Interviewer: The target is a copper chaperone from Brochothrix thermosphacta.

Target sequence: MKTEIINVAGMSCQHCVNTIESSVKGLEGVSTVEVELPSGSVTVVFDPLKIGLAQIETAISERGYDIN

Starting antibody Fv: VH: EVQLVESGGGLVQPGGSLRLSCAASGFNLRYRAIHWVRQAPGKGLEWVAYIYPAYSSKDYADSVKGRFTISADTSKNTAYLQMNSLRAEDTAVYYCAREDLPPGDGKIRFLGYWGQGTLVTVSS VL: DIQMTQSPSSLSASVGDRVTITCRASQDISNNLAWYQQKPGKAPKLLIYSASTLQSGVPSRFSGSGSGTDFTLTISSLQPEDFATYYCQQNINKPATFGQGTKVEIK

Co-folded model of the target and the binder:
Amino acid sequence: MKTEIINVAGMSCQHCVNTIESSVKGLEGVSTVEVELPSGSVTVVFDPLKIGLAQIETAISERGYDIN
Amino acid sequence: EVQLVESGGGLVQPGGSLRLSCAASGFNLRYRAIHWVRQAPGKGLEWVAYIYPAYSSKDYADSVKGRFTISADTSKNTAYLQMNSLRAEDTAVYYCAREDLPPGDGKIRFLGYWGQGTLVTVSS
Amino acid sequence: DIQMTQSPSSLSASVGDRVTITCRASQDISNNLAWYQQKPGKAPKLLIYSASTLQSGVPSRFSGSGSGTDFTLTISSLQPEDFATYYCQQNINKPATFGQGTKVEIK
């Protein structure tokens, strides 16, 4: 399992958090997702044999948020 | 702040080549589609091409297909438009624009950020 | 390809007038329609996305309506800074086509 922190801009509310968590939790290979407000840090634990960081970041960006 | 800056425009003879750059800042180019849109003098906007690096996806208008190549270097956060076999009708201001979507559940895509444009003149 | 046809090509109006611009798509695009404003020598600026949603910072005198093939941009009370060219665009299919533009001039 690999742990990475993704910095996401534009998250200011619980709806934003729920959107990120549900989108990322739904990806095969993702174990945990933790969003920290107000920083916009998204901590993910995932199996690097099943999914890459770029795929997780793409899923977040497809919900309209910017990756820093 | 999100910014796009085009460069590389200039005067070129018919049949010549030119490479345009779109330097992006304030976001990671990998995760957004970049479009090229051109405007001939006194004319309307014409879509030219797009690239979406995260999906390795690109496409072109029929008027430029086979002559223009869009690319991106995500390590430099820059998109490029290589223009070959240039014709007089390619004379235009070339804009790059970032494709956006509404945060949350939105799936609608639109061009939310634009550069200032770079002029390409194809003339004998 | 989806063709976008704007009407009128140009119009003259006075400050305070209500201005209406239409855009027709050659096929059903649902609400996948954006409106842009462009002033001379400047890049286009997004006004409206999803046919009717105002972009942040756009004055409320601007509104959009329509769905399917027929769309309208309305300026409820024209201001001096609104003299510009307006474009509609669809981005549901590639090529992401624009209307030919509507120039709004001072009378």

Designer: All structures and binding effects discussed here are computed, not measured.

Interviewer: Numbering each chain sequentially, the first design has heavy-chain Y31T, L101T and P102E. Y31 hydrogen-bonds to target E57 and lies against E57, T58, S61 and I67. L101 rests on target G64, and P102 grazes R63 and G64. Would these mutations make a poorer binder?

Designer: Yes, a far poorer one, by prediction. No reliable pose emerges, so new contacts are unknown. Losing the tyrosine's broad contact could matter, but the mutations share the result.

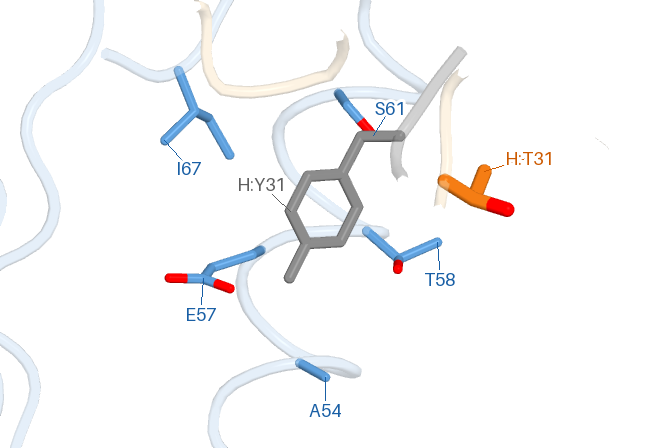
Heavy-chain Y31T by target E57, T58, S61 and I67, with the old side chain gray, the new one orange and target residues blue. Each close-up shows one of several predicted models, with close polar atoms joined by dashes; some don't hold up in repeat predictions, and the text doesn't count them.

Interviewer: Next are heavy-chain Y31R, R32N and D105K. Besides Y31's contacts, R32 hydrogen-bonds to the target backbone at S61, G64 and Y65 and forms a salt bridge with D66. D105 brushes target T19 and R63. Is this a gain-of-binding variant?

Designer: No, predicted binding drops sharply, and the pose is uncertain. Asparagine lacks arginine's reach and charge, which may cost the D66 pairing, though that mutation isn't isolated.

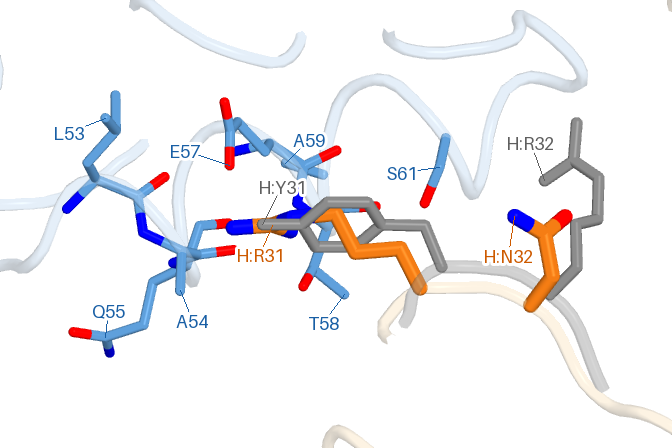
Heavy-chain Y31R and R32N, overlaid on the baseline pose near target E57, T58 and S61.

Interviewer: Take heavy-chain Y31G alone, removing the side chain that meets target E57, T58, S61 and I67. Harmful or helpful?

Designer: Very harmful in the prediction, with no dependable placement. Glycine offers neither ring nor hydroxyl and loosens the backbone, so the tyrosine looks like an anchor.

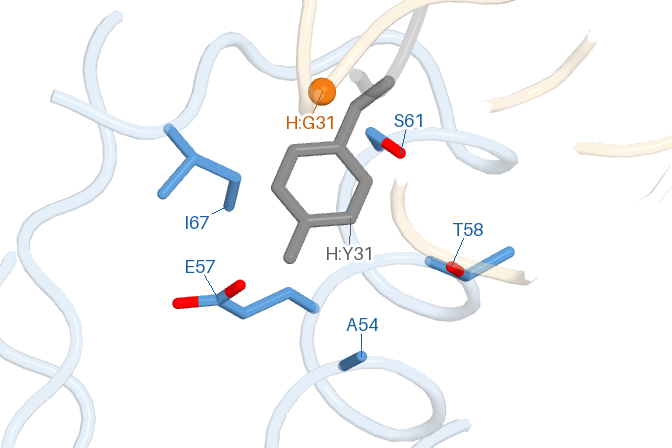
Heavy-chain Y31G beside target E57, T58, S61 and I67.

Interviewer: Heavy-chain Y31W puts a larger ring at that same spot on the target helix. Positive, negative or null for affinity?

Designer: Most likely strongly negative, and the modelled pose is unreliable. Being aromatic apparently isn't enough. Tryptophan is shaped differently and has no hydroxyl to offer target E57.

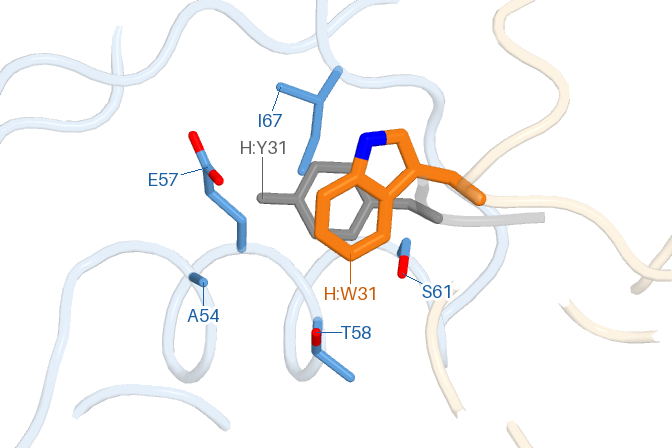
Heavy-chain Y31W beside target E57, T58, S61 and I67.

Interviewer: Does heavy-chain L101P, replacing the CDR-H3 leucine that rests on target G64, tend to improve or spoil binding?

Designer: It tends to spoil predicted binding, leaving the pose unresolved. Proline restricts the backbone and here makes three prolines in a row, which may not suit this loop.

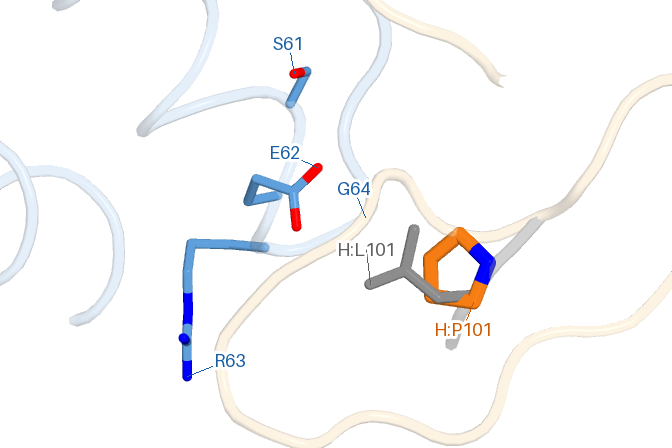
Heavy-chain L101P, overlaid on the baseline pose near target S61 through G64.

Interviewer: Now combine heavy-chain Y55L with light-chain N91L and K94R. Y55 lies against target T58 and E62, while neither light-chain residue has a lasting contact. What happens to predicted affinity?

Designer: It falls, and the binder has no trustworthy position. Leucine may cover the helix less well than a flat ring, but indirect light-chain effects are possible too.

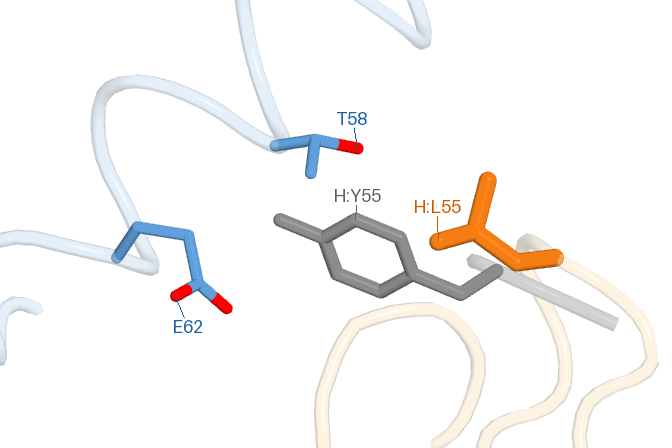
Heavy-chain Y55L, overlaid on the baseline pose by target T58 and E62.

Interviewer: Suppose heavy-chain Y31Q replaces the tyrosine that bonds to target E57 and covers the nearby helix. A poorer binder?

Designer: Yes, predicted to be poorer, though less drastically than with glycine or tryptophan. The pose remains doubtful. Glutamine can donate hydrogen bonds, but probably can't supply the ring's packing as well.

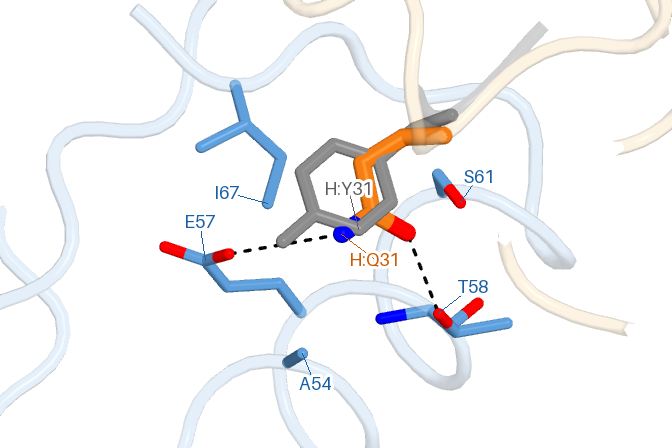
Heavy-chain Y31Q beside target E57, T58, S61 and I67.

Interviewer: Heavy-chain L101E puts a charge where leucine meets target G64. Does it gain binding?

Designer: No, it is predicted to lose a great deal, without a credible pose. A carboxylate may be unwelcome against a glycine flanked by the target's acidic E62 and D66.

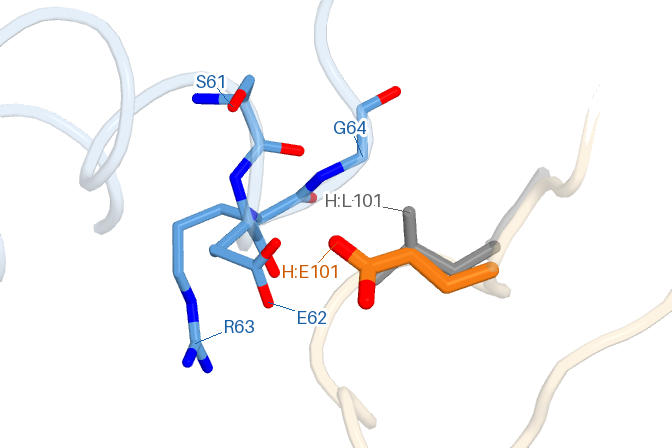
Heavy-chain L101E, overlaid on the baseline pose near target S61 through G64.

Interviewer: Heavy-chain L101F keeps that contact point with target G64 hydrophobic. Is it harmful or helpful?

Designer: Severely harmful, as computed, and no clear docking results. A rigid ring may be too bulky so close to the target backbone.

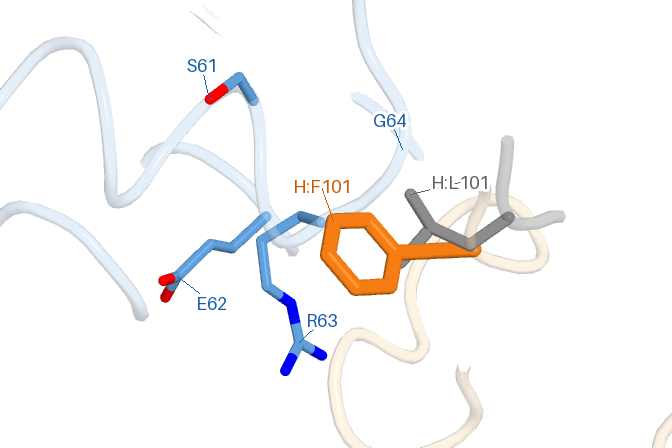
Heavy-chain L101F near target S61 through G64.

Interviewer: Rate heavy-chain L101H, a smaller, polar ring in place of the leucine on target G64.

Designer: Negative for predicted affinity, though milder than phenylalanine. With the pose unsettled, I can only infer that this spot prefers aliphatic shapes to aromatic ones. The starting design is still the baseline.

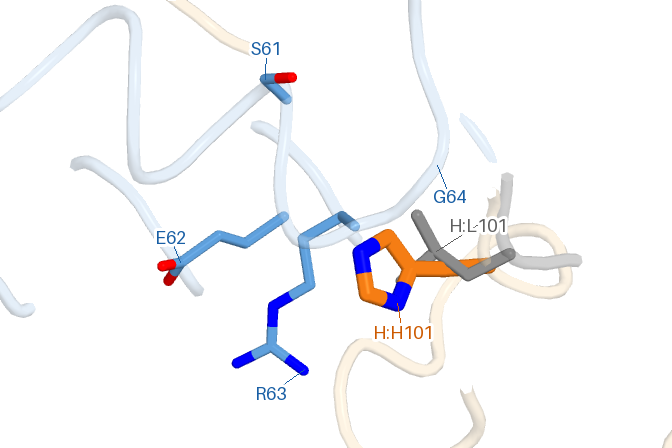
Heavy-chain L101H near target S61 through G64.

Interviewer: Heavy-chain P103 sits against target Y65. Does P103K improve or spoil binding?

Designer: It improves predicted binding and becomes the baseline. The lysine still lies against Y65, with no new salt bridge, so contacts don't readily explain the gain. Its long hydrocarbon stem may suit the ring, or removing proline may relax the loop.

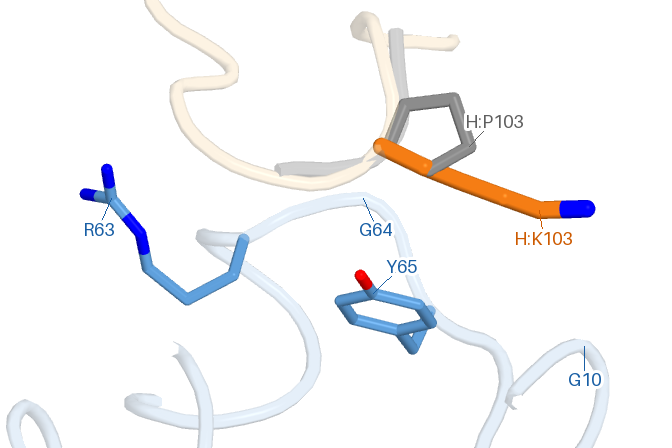
Heavy-chain P103K by target G10, R63, G64 and Y65.

Interviewer: On that baseline, take heavy-chain Y31L, Y52F and L101V. Y31 and Y52 hydrogen-bond to target E57 and E62 respectively, and L101 now rests on E62 and G64. How does predicted affinity change?

Designer: It falls. L31 keeps the tyrosine's packing partners and makes a backbone hydrogen bond to target S61, but loses the E57 bond. F52 only skims E62, and V101 only skims S61 through G64. Heavy-chain Y55 picks up a bond to E62, while R32 loses its bond to the S61 backbone. The missing hydroxyls and looser packing plausibly both contribute.

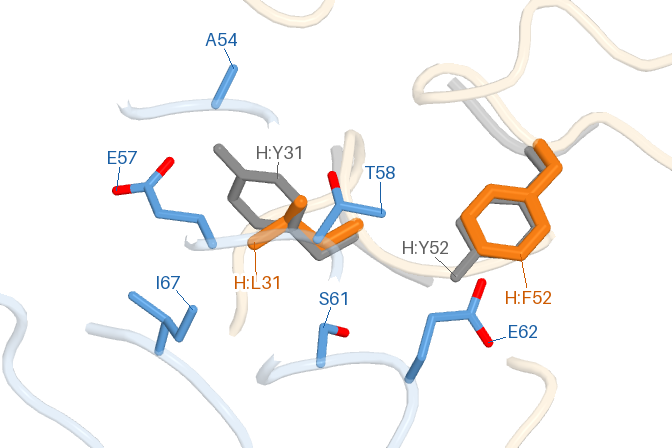
Heavy-chain Y31L and Y52F by target E57, T58, S61, E62 and I67.

Interviewer: Suppose we have heavy-chain Y31P, Y52F and R98Y. The tyrosines bond to target E57 and E62, and R98 forms a salt bridge with D66. Would the binder be poorer?

Designer: Yes, far poorer in the prediction, with no convincing pose. Each mutation removes a partner for a target carboxylate, a likely problem, though their effects can't be separated.

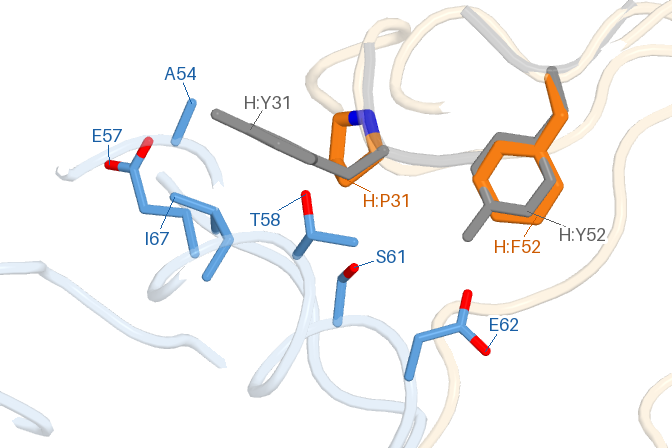
Heavy-chain Y31P and Y52F, overlaid on the baseline pose by target E57, T58, S61 and E62.

Interviewer: Consider heavy-chain N28Y, L101P and P102I. N28 grazes target I67, L101 rests on E62 and G64, and P102 brushes R63 and G64. Is this a gain-of-binding variant?

Designer: Yes, it makes a large predicted gain and becomes the baseline. Y28 settles against target I67 and N68. P101 keeps the leucine's partners, and I102 remains peripheral. Heavy-chain K103 adds contact with G64, while R32 loses its bond to that residue's backbone.

The added ring may extend the interface, and moving the proline may reshape CDR-H3 favorably, but no single mutation can take credit. L101P alone was unfavorable when prolines followed it, so its effect may depend on its neighbors.

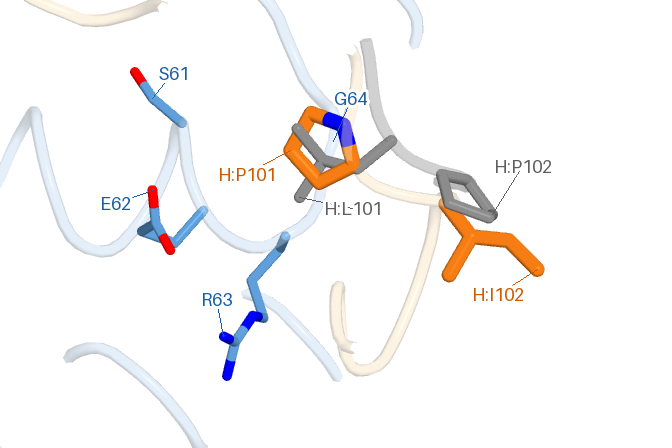
Heavy-chain L101P and P102I near target S61 through G64.

Interviewer: In this baseline, heavy-chain K103 lies against target G64 and Y65. Is K103P harmful or helpful?

Designer: Very harmful to predicted binding. Proline keeps the Y65 contact but loses G64. Lysine is favored over proline in both backgrounds, perhaps for its reach or the backbone freedom it allows.

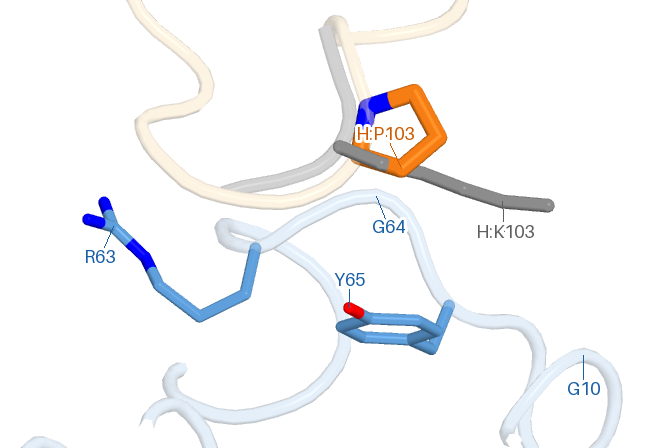
Heavy-chain K103P by target G10, R63, G64 and Y65.

Interviewer: Which design comes out best?

Designer: The one carrying heavy-chain N28Y, L101P, P102I and P103K, with the light chain unchanged. It is predicted to bind far better than the start, with a confidently modelled interface.

Final sequence: VH: EVQLVESGGGLVQPGGSLRLSCAASGFYLRYRAIHWVRQAPGKGLEWVAYIYPAYSSKDYADSVKGRFTISADTSKNTAYLQMNSLRAEDTAVYYCAREDPIKGDGKIRFLGYWGQGTLVTVSS VL: DIQMTQSPSSLSASVGDRVTITCRASQDISNNLAWYQQKPGKAPKLLIYSASTLQSGVPSRFSGSGSGTDFTLTISSLQPEDFATYYCQQNINKPATFGQGTKVEIK

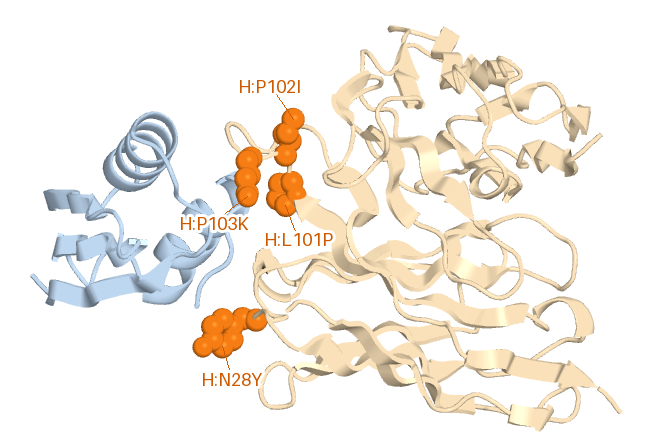
The final complex, with the target pale blue, the binder pale orange and the mutated side chains as orange spheres.

Interviewer: What does this target want from a binder?

Designer: The predictions favor tyrosines along its acidic helix and arginines paired with its carboxylates, all supplied by the heavy chain. Y31 covers target E57, T58, S61 and I67 while bonding to E57. Y52 bonds to E62, Y55 covers T58 and E62, and Y28 extends onto I67 and N68. R32 and R98 pair with target D66, and R109 with E62.

Around target R63 through Y65, they favor a close-fitting CDR-H3: an aliphatic residue at 101, proline in the best design, lysine at 103, and the G104 and D105 backbone bonding to R63.

They argue against replacing heavy-chain Y31, putting an aromatic or acidic side chain at 101, or keeping proline at 103. Removing the other partners of the target's acids also looks unfavorable, though that evidence comes only from combined mutations.